# Workshop: Redesigning a Minibinder Against a YciI Family Protein

Target, a YciI family protein from Steroidobacter (possibly one domain of it): MHMHKIGRRVLFRLSFAGAAAFLMRPFAAHSAEQAPPKASLYLAMYRPGPAWIEGQPTASQPLREHGRYILQLHLQGKLRLAGGFPEDGGAAVFEAESDAIAQSIIAADPAVTTGLMECTLRRWNVQDWDAIARRVK

Starting binder, an 81-residue minibinder and the first incumbent: MSEEEERLVEEVKRKMYEVAEVEGDVDVKVYKVPNGLLIVFRFPPKSKNLPKIEEGVKLLKPESVGRTSDGSLVVFVRIPL

Modelled complex:
Amino acid sequence: MHMHKIGRRVLFRLSFAGAAAFLMRPFAAHSAEQAPPKASLYLAMYRPGPAWIEGQPTASQPLREHGRYILQLHLQGKLRLAGGFPEDGGAAVFEAESDAIAQSIIAADPAVTTGLMECTLRRWNVQDWDAIARRVK
Amino acid sequence: MSEEEERLVEEVKRKMYEVAEVEGDVDVKVYKVPNGLLIVFRFPPKSKNLPKIEEGVKLLKPESVGRTSDGSLVVFVRIPL
């Protein structure tokens, strides 16, 4: 949703011609243009928690509600990627506007609330290696 | 939860307590989920008769039954609504 929301970056370019000029007058007059808070990327690493059933792979754990929760993050445009590791656990990469918001997102995950998984969460700077390659040629 | 949902949960809990013959050492958590309820029972590793309990809880048709790394028995019971 975030990247596809009127494609603020793309649709702003297209709507910039006319509507953006009127829309931006209050912000420009308000102050030197104040950029909205940038979302950061977070890496969530999940591992078996206290309720994990030993001897069963991630696909066999009762994680239906967790799956729906991750799907909702995707539908909101916040999810970059997610998946399970073959043996156990998994990872997700998602956007949030702050560490506190990212932590709240993880704390509400049914995998965490039921104790099926535990999650460590880290903010990270994902590099654009195509851009880097173009620059160093 | 509704009064009907509470009655369904209490019925499942009563049946679990009958099968387990132990009430004081069972951790019970109830989650409201889309299209139903999810009840999670956890029996600590020192609970008496865990193997018998593990076999008996199948009468409740749990979504999942198994042991955690610390030896606890966990039972996931889904109530569709």

No experimental measurements are used here: the structures and the binding effects are all computational predictions.

## 1. S69D

Q: Binder residue Ser69 sits in a loop after strand 3, where its small, polar side chain lies against the target's Glu54. The substitution S69D puts a negatively charged side chain there. How does the variant compare with the incumbent?

A: S69D is predicted to impair binding, so the incumbent keeps Ser69. The model gives no dependable placement for the variant, and its new contacts cannot be read. A likely reason is charge: Asp69 would bring a second negative group close to Glu54.

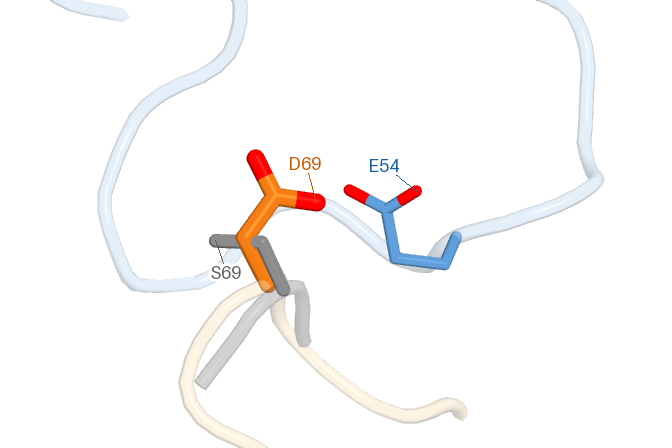
Close-up of S69D laid onto the earlier design's pose, with the old side chain in gray, the new one in orange and target residue Glu54 in blue. These views use one predicted model apiece and draw its polar contacts as dashes; the text follows the consensus of the predictions, so the two can differ.

## 2. R67Y with S69Q

Q: Arg67, on binder strand 3, shares a backbone-to-backbone hydrogen bond with target Glu54, and Ser69 rests on the same glutamate. This variant makes two substitutions, R67Y and S69Q. One replaces a positive charge with an aromatic ring; the other lengthens a polar side chain without charging it. What happens?

A: Computed binding is essentially unchanged, and the incumbent stays. Tyr67 retains the backbone hydrogen bond to Glu54, and Gln69 still lies against that residue. The pair seems to be tolerated because both new side chains are uncharged, so neither repels Glu54.

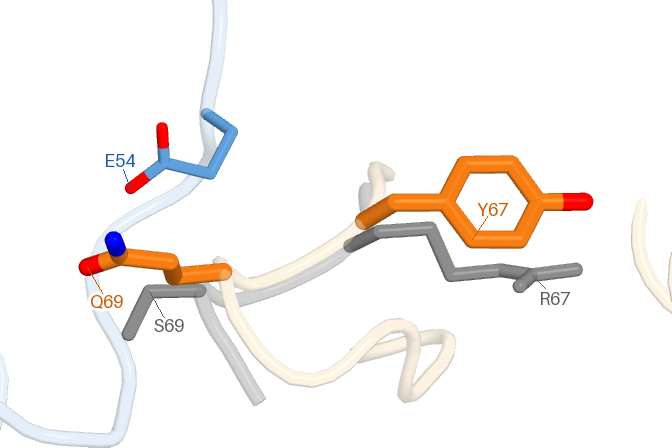
Close-up of R67Y and S69Q beside target residue Glu54.

## 3. S69A

Q: Ser69 is tested alone again, still in contact with target Glu54. S69A removes the hydroxyl and leaves a small, nonpolar side chain. Does the hydroxyl matter?

A: The variant is computed to be neither favorable nor unfavorable, and the incumbent remains in place. Ala69 touches Glu54 much as Ser69 does. The serine hydroxyl therefore appears to add little, which fits the absence of any hydrogen bond from it in the incumbent's model.

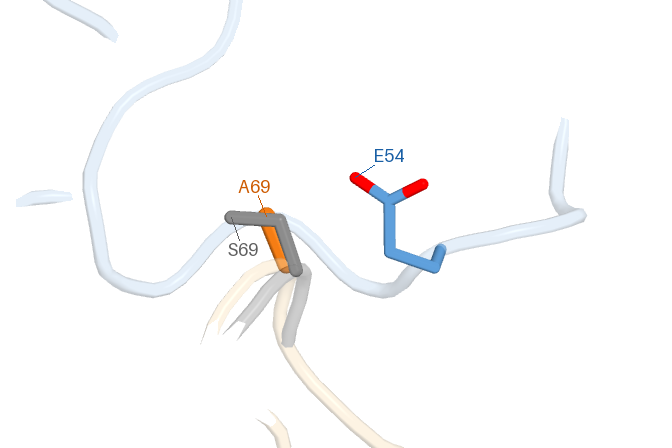
Close-up of S69A, with the old binder laid onto the new pose, beside target residue Glu54.

## 4. R67E with S69N

Q: The same two positions near target Glu54 change together once more. R67E swaps a positive side chain for a negative one on strand 3, while S69N puts a somewhat larger, uncharged polar group in the loop. In the incumbent, Arg67 has its backbone hydrogen bond to Glu54 and Ser69 its side-chain contact. Which way does binding go?

A: Computed binding goes down, and neither substitution is kept. The interface is not placed reliably, so no replacement contacts can be described. Repulsion between Glu67 and Glu54 is a reasonable suspicion, but this variant cannot separate the effect of Glu67 from that of Asn69.

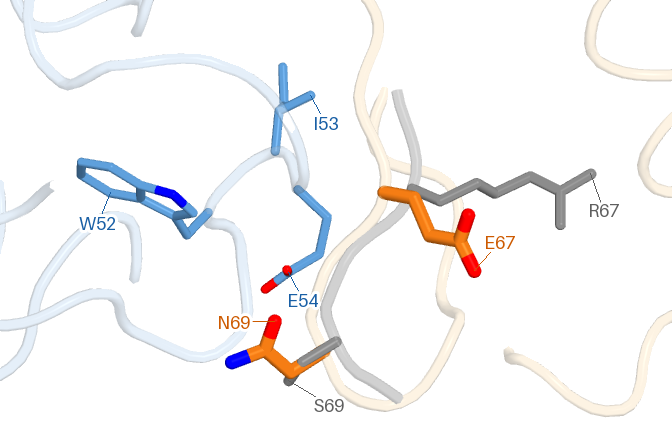
Close-up of R67E and S69N laid onto the earlier design's pose, with target residues Trp52, Ile53 and Glu54.

## 5. R67M with R78Y

Q: Arg78, on binder strand 4, has mixed surroundings: it forms a salt bridge with target Glu65 but also lies against Arg64, which carries the same charge as itself. Arg67 has its backbone link to Glu54. The variant combines R67M and R78Y, removing both positive charges. What is the net effect?

A: There is no clear change in predicted binding, and the incumbent holds. Met67 preserves the backbone hydrogen bond. Tyr78 lies against Glu65 and hydrogen-bonds to Arg68. Elsewhere, binder Glu63 gains contact with Arg64, while Phe76 loses Leu116. These gains and losses may roughly cancel, with Tyr78 giving up a salt bridge but also escaping a like charge.

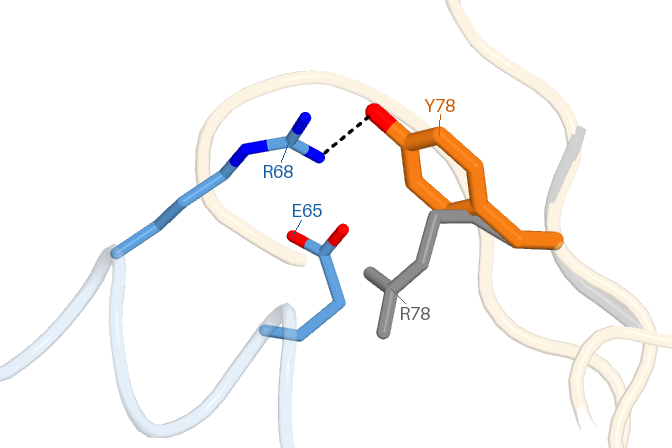
Close-up of R78Y, with the old binder laid onto the new pose, beside target residues Glu65 and Arg68.

## 6. T68V

Q: Thr68, on strand 3, rests against Pro50 and Ala51 in a target loop. T68V keeps almost the same size and shape but replaces the hydroxyl with a methyl group. Is that a harmless exchange?

A: The substitution is predicted to impair binding, and Thr68 stays. The variant has no trustworthy modelled interface to compare. Size hardly changes, so the lost polarity may be what matters, although the incumbent's listed contacts show no hydrogen bond from Thr68 and do not explain the result.

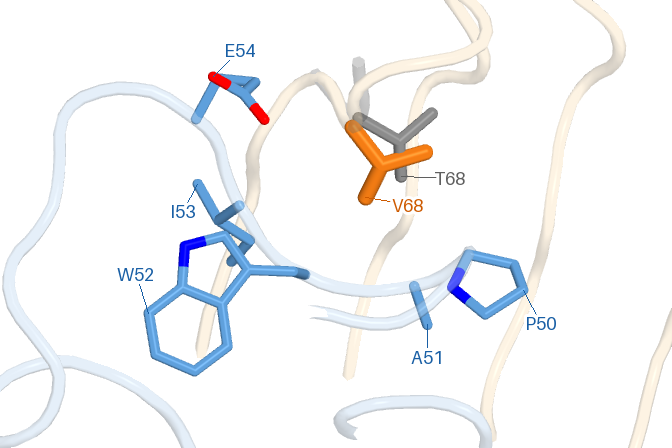
Close-up of T68V laid onto the earlier design's pose, with target residues Pro50, Ala51, Trp52, Ile53 and Glu54.

## 7. R67D

Q: Here Arg67 changes alone. Its backbone hydrogen bond to target Glu54 does not depend directly on the side chain, but R67D reverses the charge that the side chain carries. Does the position accept it?

A: R67D is computed to be unfavorable, so the incumbent is not replaced. The model offers no settled position for Asp67 against the target. Because this is a single substitution, the loss belongs to it, and repulsion from nearby Glu54 is the likely cause. Uncharged Tyr67 and Met67, each tested with a partner, bring no such penalty.

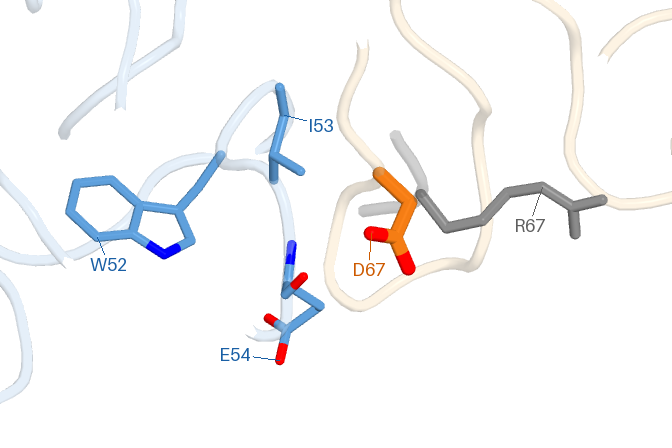
Close-up of R67D laid onto the earlier design's pose, with target residues Trp52, Ile53 and Glu54.

## 8. F76A

Q: Phe76, on strand 4, lays its aromatic ring against target residues Pro62 and Leu116. F76A cuts that side chain back to a single methyl group. How much does the ring contribute?

A: Computed binding falls, and Phe76 remains in the incumbent. No reliable contacts are modelled for Ala76. The simplest inference is lost size: alanine is too small to cover the nonpolar surface that phenylalanine reaches.

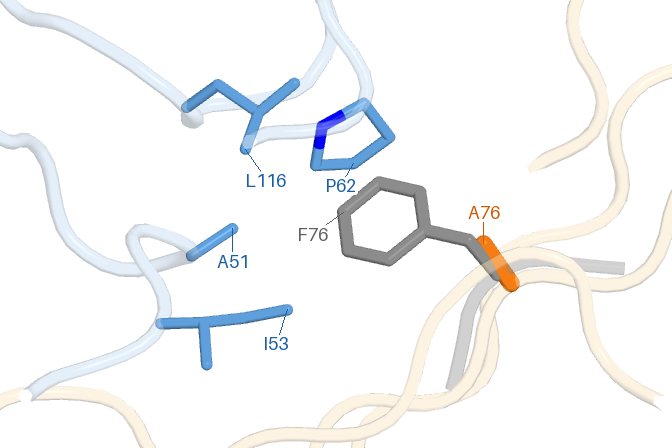
Close-up of F76A laid onto the earlier design's pose, with target residues Ala51, Ile53, Pro62 and Leu116.

## 9. P34I with N35S

Q: Two neighboring loop residues change together. Pro34 touches target Arg68, and Asn35 has no steady contact with the target. P34I introduces a larger, greasy side chain, while N35S introduces a smaller polar one. What does the pair do?

A: The pair is predicted to improve binding and becomes the new incumbent. Ile34 now lies against Arg68, Tyr69 and Gln72, and its backbone hydrogen-bonds to Glu65. Ser35 also bonds to Glu65, through both backbone and side chain, and touches Arg68. In exchange, Val74 loses Ile53 and Arg78 loses its contact with Arg64. The broader contact probably helps, but the two substitutions cannot be credited separately.

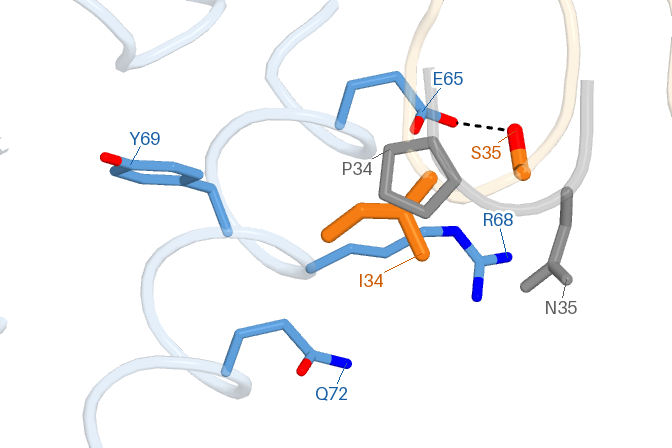
Close-up of P34I and N35S, with the old binder laid onto the new pose, beside target residues Glu65, Arg68, Tyr69 and Gln72.

## 10. V74I

Q: The incumbent now carries Ile34 and Ser35. On strand 4, its Val74 makes only slight contact with target residues Ala51 and Ile53. V74I adds one carbon to this nonpolar side chain. Is the extra bulk useful?

A: Yes, according to the model: V74I is computed to be favorable and joins the incumbent. Ile74 sits more firmly against Ala51. Its larger nonpolar side chain probably fills the space beside the target loop better than valine does.

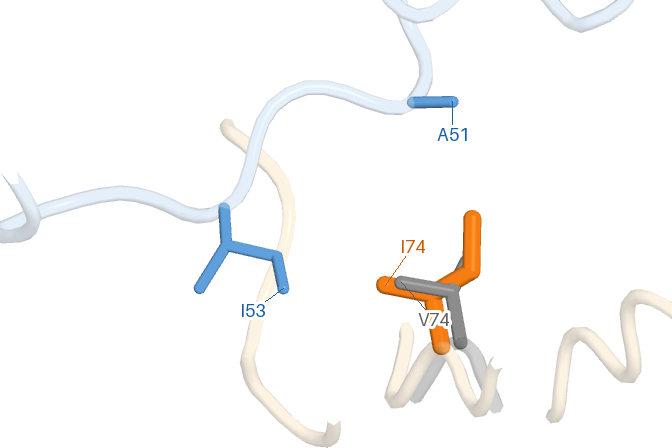
Close-up of V74I beside target residues Ala51 and Ile53.

## 11. Y31F with I74T

Q: Tyr31, on strand 1, lies against target residues Thr113 and Thr114, and the incumbent's Ile74 lies against Ala51. The variant joins Y31F, which removes a hydroxyl, to I74T, which makes position 74 smaller and more polar. What is the combined result?

A: Computed binding goes down sharply, and both substitutions are dropped. Phe31 still touches the two threonines, but Thr74 has only a glancing contact with Ile53. The pose shifts, and Ser69 loses Glu54. Lost nonpolar bulk at position 74 is a plausible contributor, though the pairing leaves the blame unassigned.

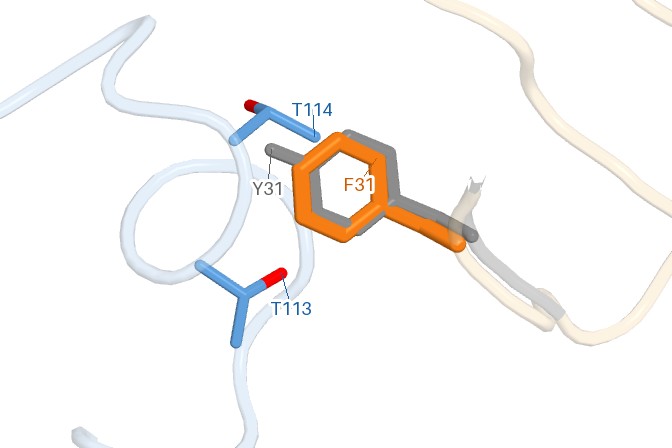
Close-up of Y31F beside target residues Thr113 and Thr114.

## 12. R78L

Q: In the current incumbent, Arg78 on strand 4 lies near two target residues of like charge, Arg64 and Arg68. R78L replaces it with a neutral, nonpolar side chain. Does removing the charge change the outcome?

A: Predicted binding stays about level, so Arg78 is retained. Leu78 makes only light contact with Glu65, the pose shifts, and Ser35 gains a hydrogen bond to Arg68. Relief from like charges may offset the loss of a long side chain that can reach the target.

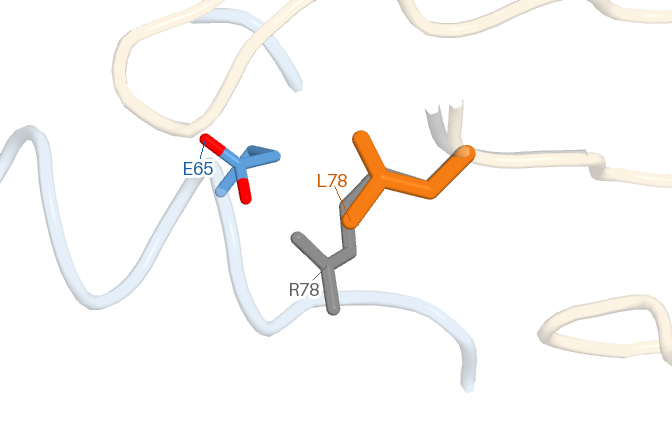
Close-up of R78L, with the old binder laid onto the new pose, beside target residue Glu65.

## 13. G66V

Q: Gly66, on strand 3, comes only lightly into contact with target Ile53. G66V gives this position a branched, nonpolar side chain where there was none. Can the interface take it?

A: The substitution is predicted to impair binding severely, and Gly66 stays. The variant's interface is not modelled with confidence. Size is the likely problem, since valine needs room that glycine leaves empty.

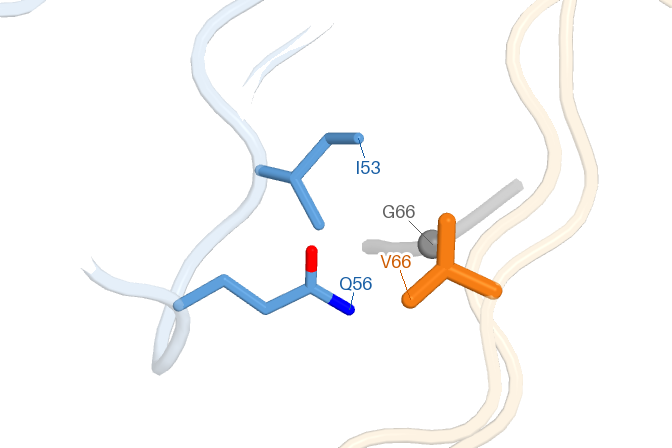
Close-up of G66V beside target residues Ile53 and Gln56.

## 14. V65I with G66A

Q: Val65, next to Gly66 on strand 3, grazes target residues Ile53 and Gln56, while Gly66 grazes Ile53. The variant combines V65I and G66A, each a small increase in nonpolar bulk. Is a gentler enlargement accepted?

A: It is computed to be strongly unfavorable, and the incumbent is unchanged. Again, the model settles on no reliable contacts. Crowding is a fair inference, given the result with Val66, but this pair does not show whether Ile65 or Ala66 does more of the damage.

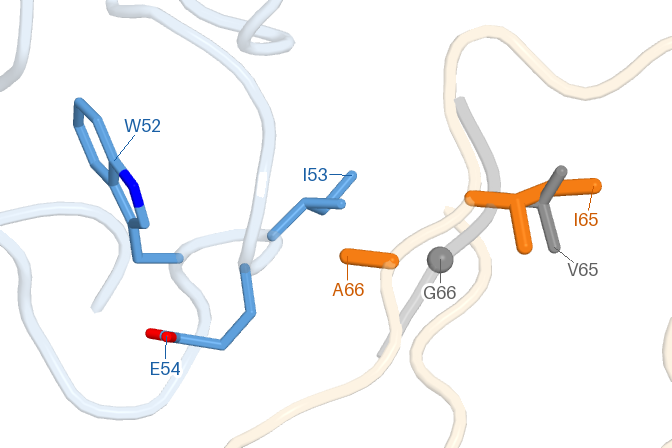
Close-up of V65I and G66A laid onto the earlier design's pose, with target residues Trp52, Ile53 and Glu54.

## 15. Y31S

Q: Tyr31 still lies against target residues Thr113 and Thr114. Y31S exchanges its large aromatic side chain for a small polar one. What follows from giving up the ring?

A: Y31S is predicted to improve binding by a large margin and enters the incumbent. Ser31 hydrogen-bonds to Thr113. Nearby, Leu38 gains contact with Glu65 and Thr114, and Val40 with Thr114. Some contacts disappear: Ser35 with Arg68, Ser69 with Glu54, and Phe76 with Leu116. The smaller side chain probably makes room for Leu38 and Val40 to approach the target.

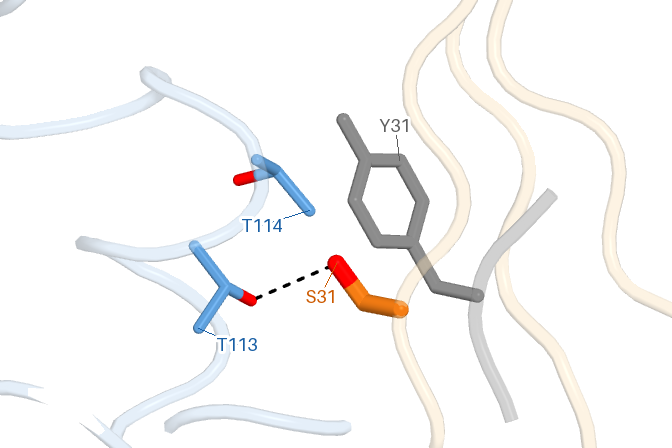
Close-up of Y31S beside target residues Thr113 and Thr114.

## 16. Y17F

Q: Tyr17 belongs to helix 1 and has no steady contact with the target. Y17F removes its hydroxyl and keeps the aromatic ring. Does a change away from the interface register?

A: Computed binding barely moves, and the incumbent keeps Tyr17. Phe17 does not meet the target either, although Phe76 gains contact with Thr114 and Leu116. The small effect fits a residue that takes no direct part in the interface.

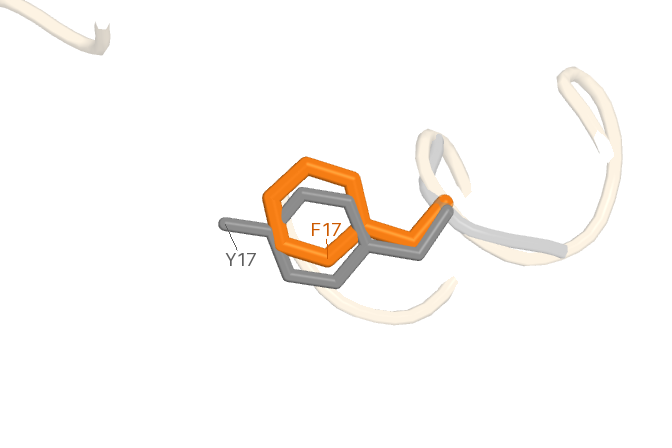
Close-up of Y17F, where no target residue is close enough to be drawn.

## 17. V40K

Q: Val40, on strand 2, now rests against target Thr114. V40K replaces this compact nonpolar side chain with a long, positively charged one, on a target surface that includes acidic residues. What does the charge bring?

A: Computed binding drops steeply, and Val40 stays. Lys40 does form a salt bridge with Glu54, but the binder adopts a different pose. One new charge pair apparently does not repay the loss of the nonpolar contact and the earlier arrangement.

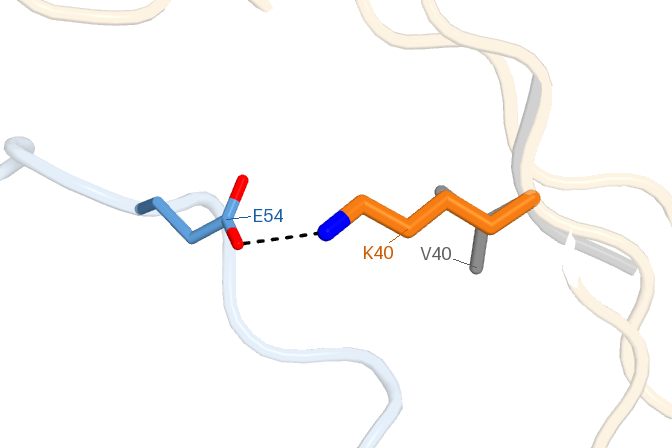
Close-up of V40K, with the old binder laid onto the new pose, beside target residue Glu54.

## 18. V33I

Q: Val33, in the loop after strand 1, lies against target residues Glu65 and Pro110. V33I makes the side chain slightly larger while keeping it nonpolar. Does position 33 benefit from more bulk?

A: The variant is predicted to impair binding strongly, so Val33 is kept. Ile33 still touches Glu65 and Pro110, but the backbone hydrogen bonds from Ile34 and Ser35 to Glu65 vanish. The extra size probably disturbs the neighboring loop.

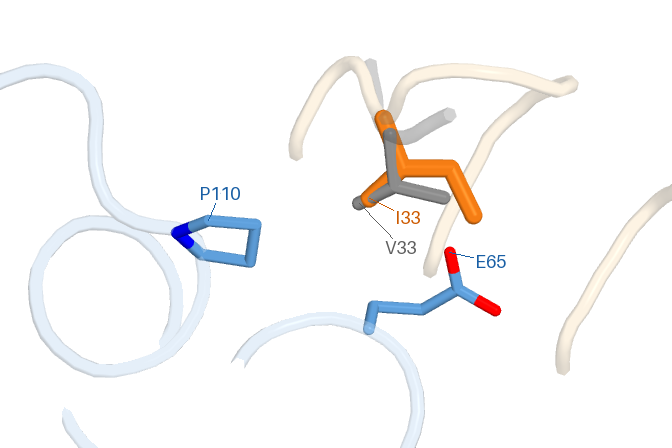
Close-up of V33I beside target residues Glu65 and Pro110.

## The final incumbent

The best design overall carries Y31S, P34I, N35S and V74I, and its predicted binding is far better than that of the starting design.

Final binder: MSEEEERLVEEVKRKMYEVAEVEGDVDVKVSKVISGLLIVFRFPPKSKNLPKIEEGVKLLKPESVGRTSDGSLIVFVRIPL

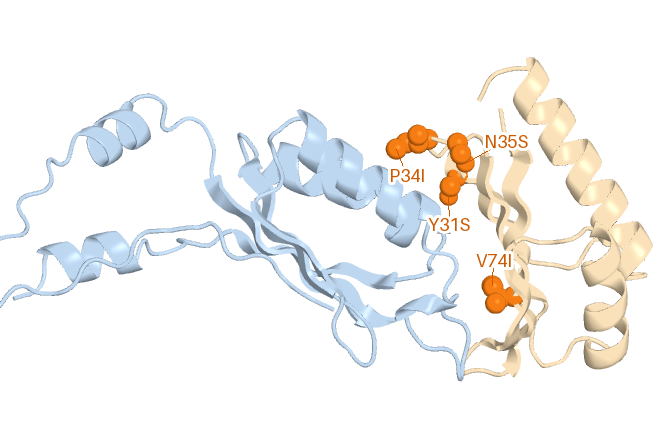
The whole final complex, with the target in pale blue, the binder in pale orange and the side chains that differ from the start shown as orange spheres.

## What this target wants from a binder

Around target residues Glu65, Thr113 and Thr114, the predictions favor a small polar residue at binder position 31, with nonpolar Leu38 and Val40 close by. Valine suits position 33 better than isoleucine, and lysine at position 40 is best avoided. Ile34 with Ser35 is favored as a pair, linking the loop to Glu65; their separate shares are unknown.

Along the target loop containing Ala51 and Ile53, isoleucine is favored over valine at position 74. Threonine at 68 outperforms valine, for reasons the contacts leave open. Gly66 should stay small: valine is harmful there, and alanine fails in company with Ile65. Near Pro62, position 76 needs a large side chain such as phenylalanine, not alanine.

Close to Glu54, the predictions advise against aspartate at positions 67 and 69. Uncharged choices look tolerable at both, although most were tested in pairs and Asn69 remains unresolved. Position 78 is permissive: leucine matches arginine, and tyrosine does so alongside Met67.